User: The target is a CoA pyrophosphatase from Gammaproteobacteria, or possibly one domain of it, and the design is a 63-residue minibinder. Where do they meet?

Target: MDKATFLTRFLLSASLPQLDPSETIKTHRKAAVLIGLVERRHGLNVIFTERARHLRHHPGQISFPGGKYERFDKNLQQTAIRETNEEIGIKPDHINIIGELAPLKTVTGFEIFPYVAFIDQRFTLNVDLQEVSTVFEAPFTHFLDRSNSYKQPISDNKTRRFTHCIPYQNHLIWGATAQIIKNLQAMLYQG

Starting binder: MTLKEALKKRMKLLEMLVKLVDDPDGSKKEFRKILKKFNKAAKIVRKLEIELMFGRKGGNNDN

In silico complex, binder last:
């Protein structure tokens, strides 16, 4: 899938206006993530980070660049851009946000706002090794193929729940990141 | 404005956006400007679609 095809499908994807009653849940914990798409010879790649393994929470987890909203952020789009620059060094002028996905509420109490962006292929990395151990690109078409994902039960203290799991090379993408990917996949199949 | 006219306007704006992303030297500032116009046109298309599907007498938010 190339940049023009993605843009066309993404912008024309059918969506009925829906008021989600859960949007009225009061929360102070907002985060933004950047689904960064870079055009390569063989099509679009998506950028992921691997969380540094010494961190207390979720060591080694695969996620999109992003982080917590701070009061000095003008808006959540700026949160996504700022965190991407801080974590992996991609400059804001190389980031072109083209739209957003519906927010995702996590079990950790955060509301995650995903932004879809094209990244200028001339970008450079400057990775913050205190937060990120690895940055990698994966073919976006890997995430369009429904056969590349499965569901896995996860246990908690009260109820059984499931996570989507998306293996890629030696990585396992799961949890909120996998759910955002599945939501984007579903949106593009509607278009 | 008719739905046909609104769809045509939205498609023209989309074609402009596609040209800008295909141009290696395409302006991000111009892209954002046209994207804003596209989103406004898409909202108008959606409004007209709802009116045709659920009736014109229903008003903005009662269908």
């Amino acid at each position: 899938m190339d940049k023009a095809t993605f843009l066309t499908r993404f912008l024309l994807s059918a969506s009925l206006p829906q008021l989600d009653p859960s949007e009225t849940i009061k929360t102070h914990r907002k985060a933004a993530v950047l689904i960064g798409l870079v055009e390569r010879r063989h099509g679009l790649n998506v950028i992921f980070t691997e969380r540094a393994r010494h961190l207390r929470h979720h060591p080694g987890q695969i996620s999109f660049p992003g982080g917590k909203y701070e009061r000095f952020d003008k808006n959540l789009q700026q949160t996504a851009i700022r965190e991407t620059n801080e974590e992996i060094g991609i400059k804001p002028d190389h980031i072109n946000i083209i739209g957003e996905l519906a927010p995702l509420k996590t079990v950790t109490g955060f509301e995650i706002f995903p932004y879809v962006a094209f990244i200028d292929q001339r970008f450079t990395l400057n990775v913050d090794l205190q937060e990120v151990s690895t940055v990698f690109e994966a073919p976006f078409t890997h995430f369009l193929d429904r056969s590349n994902s499965y569901k896995q039960p996860i246990s908690d203290n009260k109820t059984r729940r499931f996570t989507h799991c998306i293996p890629y090379q030696n990585h396992l993408i799961w949890g909120a990141t996998a759910q955002i990917i599945k939501n984007l996949q579903a949106m593009l199949y509607q278009g | 404005m008719t739905l046909k006219e609104a769809l045509k306007k939205r498609m023209k704006l989309l074609e402009m956006l596609v040209k800008l992303v295909d141009d290696p030297d395409g302006s991000k500032k111009e892209f954002r400007k046209i994207l804003k116009k596209f989103n406004k046109a898409a909202k108008i298309v959606r409004k007209l679609e709802i009116e045709l599907m659920f009736g014109r007498k229903g008003g903005n938010n009662d269908n």

Model: The site combines a target helix bearing Leu7, Leu11 and Leu12 with strand residues Ile95 to Ile98 and Phe118. The binder's first helix supplies Leu14 and Val21, and its second adds Phe31, Leu35 and Phe38 to this largely hydrophobic contact. Binder Lys28 hydrogen-bonds to the target backbone at Pro92, Asp93 and Ile95. Every structure and outcome here is predicted rather than measured.

User: The first step is D22E, in the first helix. What happens?

Model: It is expected to be a stronger binder and becomes the reference, the design that further swaps build on. Binder Asp22 only grazes target Ala4, whereas glutamate, one carbon longer, rests against it. That reach probably explains the gain, even though binder Arg46 loses its contact with target Pro17.

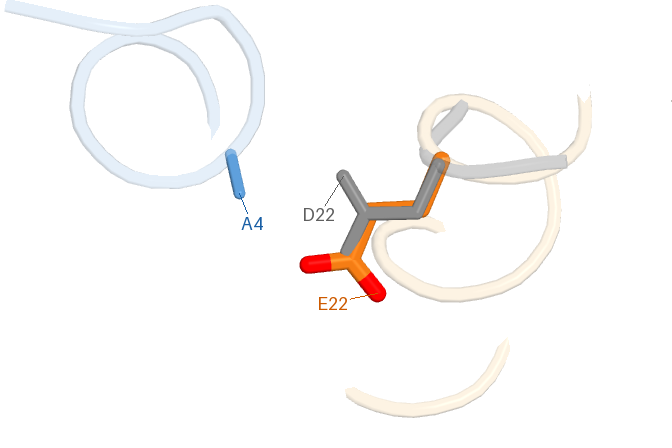
D22E beside target Ala4, with the old side chain gray, the new one orange and the target's residues blue. The close-ups each come from a single predicted structure, whose polar contacts are dashed; only those that persist from model to model count as bonds in the text.

User: What about R10K with F31L?

Model: A far weaker binder is expected, so the reference stands. Binder Arg10 lies against target Leu12, and Phe31 against target Leu7, Asn96 and Ile98, but the variant cannot be placed reliably. Leucine may fill the aromatic ring's space poorly, though either swap could be responsible.

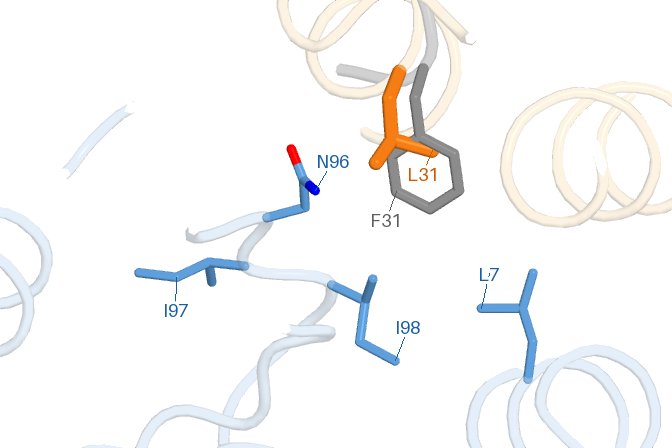
F31L with target Leu7, Asn96, Ile97 and Ile98.

User: And R32Q, in the second helix?

Model: This one is expected to bind more strongly, and it is carried forward. Binder Arg32 merely brushes target Asn96, while Gln32 hydrogen-bonds to that residue and to the backbone of Ile97. An amide can both donate and accept hydrogen bonds, which seems to suit this strand and to outweigh the lost bond between binder Lys28 and target Asp93.

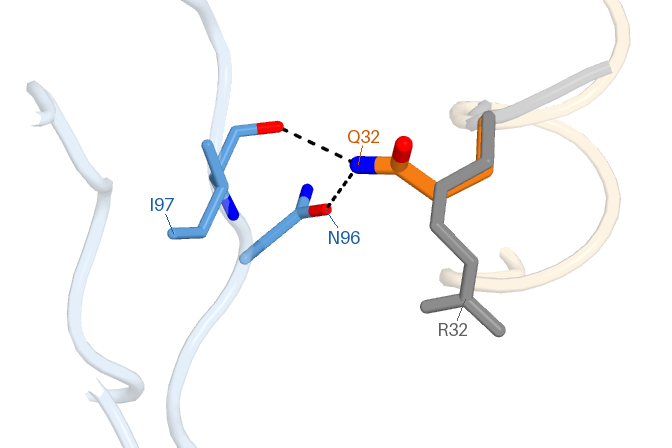
R32Q with target Asn96 and Ile97.

User: How do L17A and F31V fare together?

Model: The variant is expected to be a much weaker binder and is dropped. Its pose changes: binder residue 17 trades light contact with target Leu7 and Leu11 for a glancing one with Leu172, and Val31 keeps none of the phenylalanine's contacts. Both swaps shrink hydrophobic side chains, plausibly leaving too little to hold the original pose, but their effects cannot be separated.

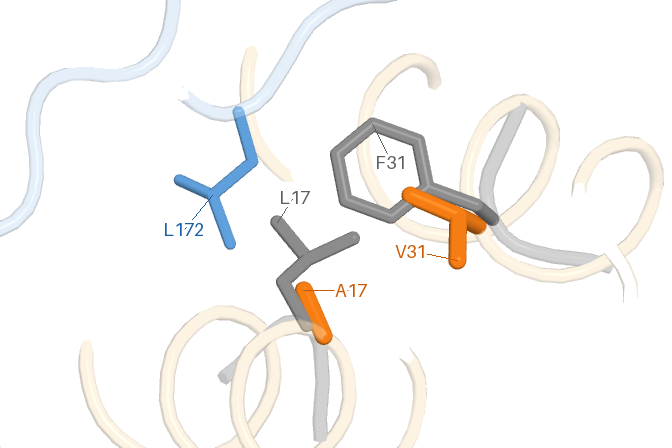
F31V and L17A with target Leu172, the old binder laid onto the new pose.

User: What do L14S and L35W do?

Model: Predicted binding is far weaker, and neither is kept. In the reference, binder Leu14 nestles against target Thr8, Leu11 and Leu12, and Leu35 against target Leu11 and Ile98. The variant finds no convincing position. Small, polar serine may leave the hydrophobic patch uncovered, bulky tryptophan may crowd it, or both.

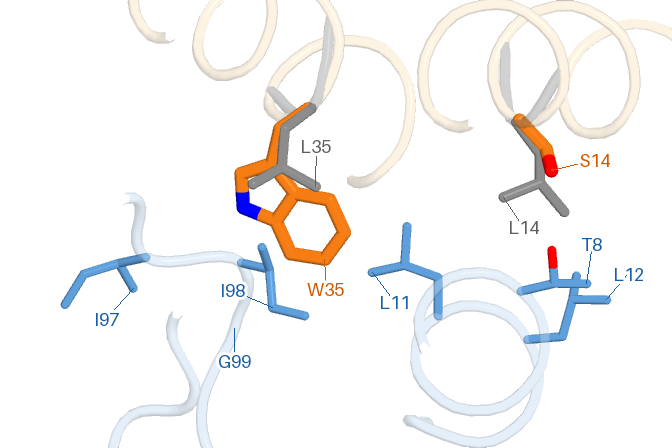
L14S and L35W with target Thr8, Leu11, Leu12 and Ile98, the variant laid onto the earlier design's pose.

User: What about N60K?

Model: Expected binding is about the same, so the reference stays. This binder residue is in the loop near the chain's end, where neither asparagine nor lysine makes lasting contact with the target.

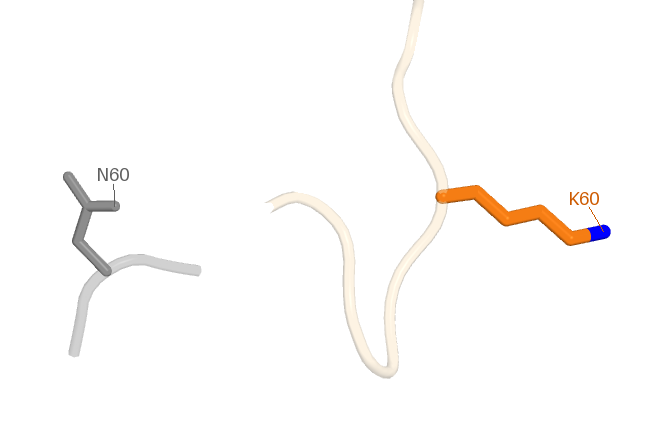
N60K, with the old binder laid onto the new pose and no target residue close enough to draw.

User: And Q32I?

Model: It is expected to be a weaker binder, so Gln32 stays. Isoleucine's side chain cannot hydrogen-bond, and it only skims target Asn96. Losing the bonds to Asn96 and the Ile97 backbone is the likely cost.

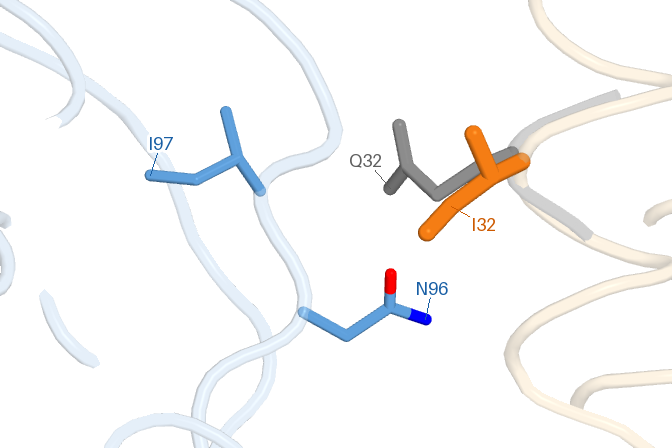
Q32I with target Asn96 and Ile97.

User: The next step pairs K28V with F38W. How does it compare?

Model: It is predicted to bind about as well as the reference, which is retained. Binder Val28 still touches target Asn96 but lacks lysine's bonds to the backbone of Pro92 and Ile95. Binder Trp38 covers target Leu11 as phenylalanine does, while binder Arg10 leaves target Leu12. Both positions appear tolerant, unless a gain at one masks a loss at the other.

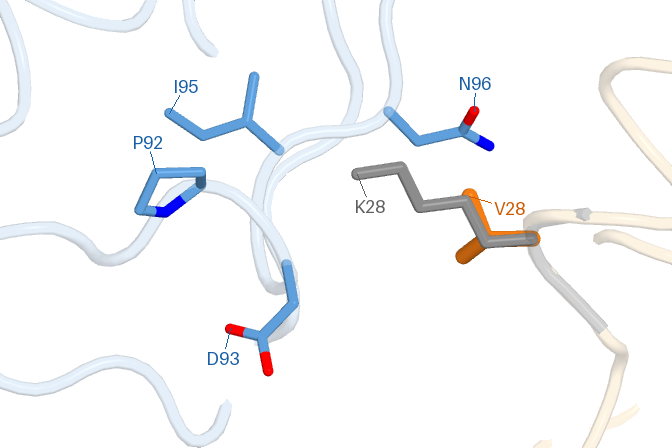
K28V with target Pro92, Asp93, Ile95 and Asn96.

User: What about E15D with D62L?

Model: No real change in binding is expected, and the pair is left out. Binder position 15, in the first helix, and position 62, in the terminal loop, have no consistent target partner before or after.

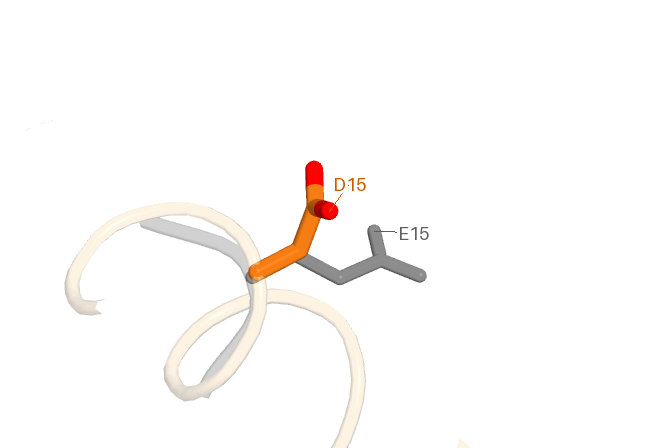
E15D, with no target residue close enough to draw.

User: And Q32N with F38M?

Model: Together they are expected to make a far weaker binder, so the reference holds. Binder Asn32 still hydrogen-bonds to target Asn96 but misses the Ile97 backbone, probably because it is shorter than glutamine. Binder Met38 still meets target Leu11, though without a broad aromatic face. Either difference could contribute.

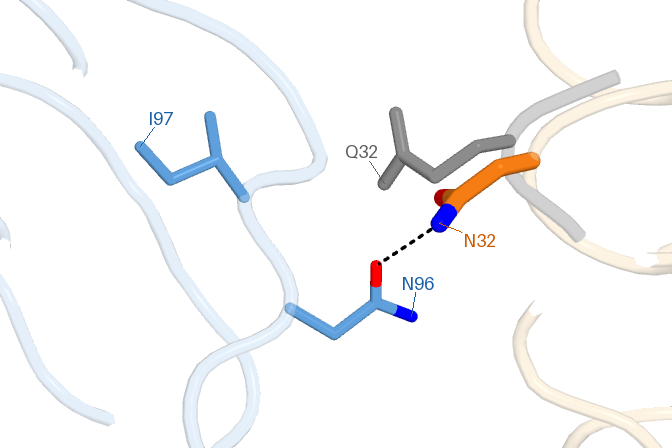
Q32N with target Asn96 and Ile97.

User: What comes of K28M with L52A?

Model: The result is expected to be a stronger binder, and both swaps enter the reference. Binder Met28 lies along target Asp93 and Asn96, giving up lysine's bonds to the Pro92 and Ile95 backbone. Position 52, farther along the second helix, has no stable target contact as leucine or alanine. This step alone cannot assign the gain to either swap.

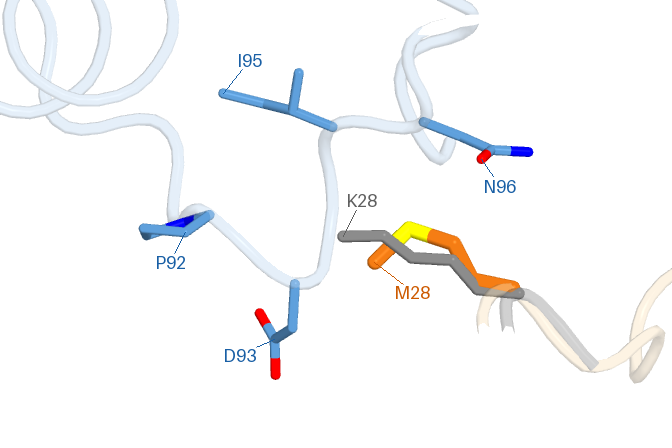
K28M with target Pro92, Asp93, Ile95 and Asn96.

User: How does E49M do?

Model: Weaker binding is predicted, so binder Glu49 stays. Neither side chain engages the target consistently from this spot in the second helix, so the contacts do not explain the loss.

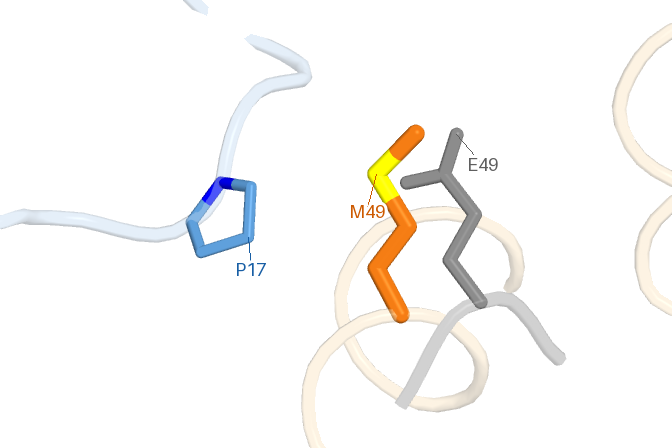
E49M with target Pro17.

User: And K9R?

Model: It is expected to be an equivalent binder and is not adopted. The swap preserves a positive charge in the binder's first helix, and neither residue settles against the target.

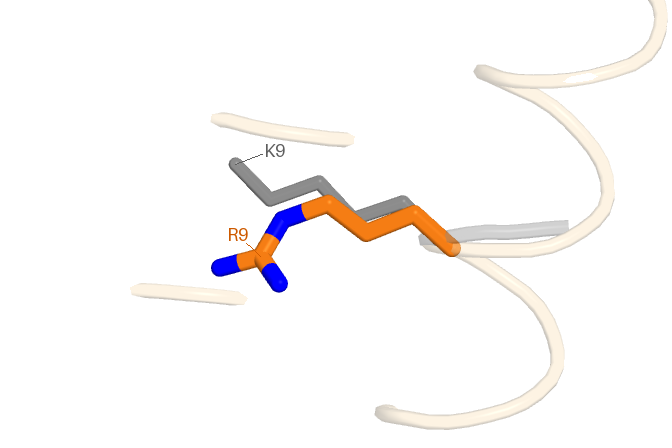
K9R, with no target residue close enough to draw.

User: What about M28H?

Model: Predicted binding hardly moves, so Met28 remains. Histidine keeps the contact with target Asn96, adds one with His94 and hydrogen-bonds to the Asp93 backbone. Evidently a new hydrogen bond need not bring a net benefit.

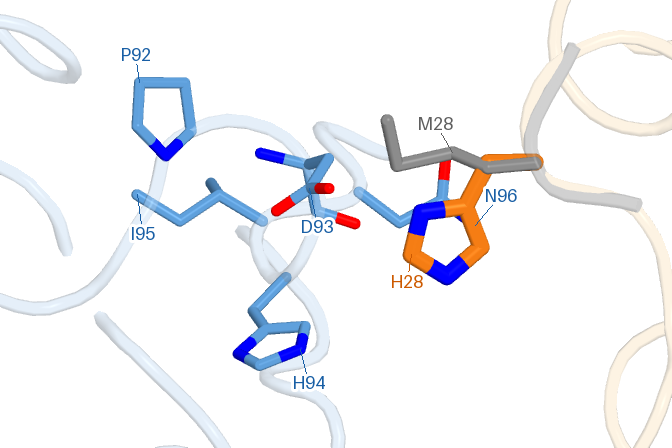
M28H with target Pro92, Asp93, His94, Ile95 and Asn96.

User: And M28K?

Model: Similar binding is expected, and the reference is unchanged. Lysine regains its bonds to the target backbone at Pro92 and Ile95 and still touches Asn96. Since undoing K28M costs little, methionine is unlikely to explain the earlier gain by itself. L52A may have contributed, though no contact shows how.

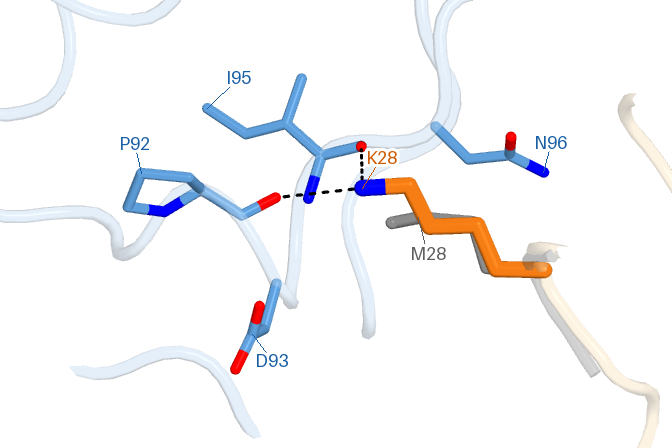
M28K with target Pro92, Asp93, Ile95 and Asn96.

User: Which design comes out best overall?

Model: The one carrying D22E, K28M, R32Q and L52A. It is expected to be a far stronger binder than the start, and its interface is modelled with confidence.

Final binder: MTLKEALKKRMKLLEMLVKLVEDPDGSMKEFQKILKKFNKAAKIVRKLEIEAMFGRKGGNNDN

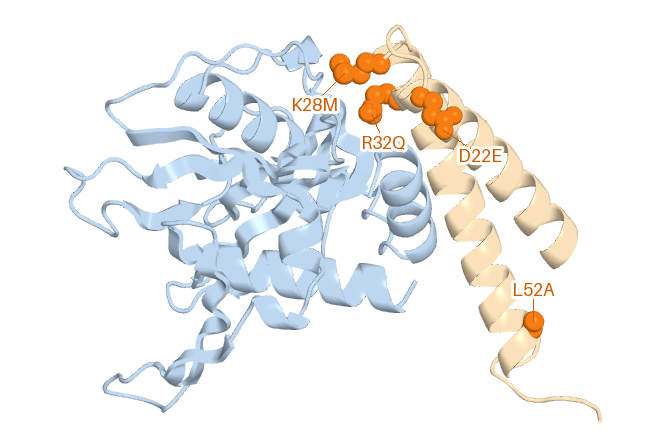
The final complex, with the target pale blue, the binder pale orange and side chains that differ from the start as orange spheres.

User: So what does this target want from a binder?

Model: The predictions favor a hydrophobic face, made of binder Leu14, Val21, Phe31, Leu35 and Phe38, over target Leu7, Leu11, Leu12, Ile98 and Phe118. Beside it, they favor glutamate at binder position 22 to reach target Ala4, and glutamine at 32 to bond with both target Asn96 and the Ile97 backbone. Binder position 28 accepts methionine, lysine or histidine, and 38 may accept another aromatic residue.

They argue against arginine or isoleucine at 32 and methionine at 49. On the less direct evidence of paired swaps, they also discourage shortening Gln32, shrinking Phe31 or Leu17, making position 14 polar, enlarging Leu35 and removing the ring at 38.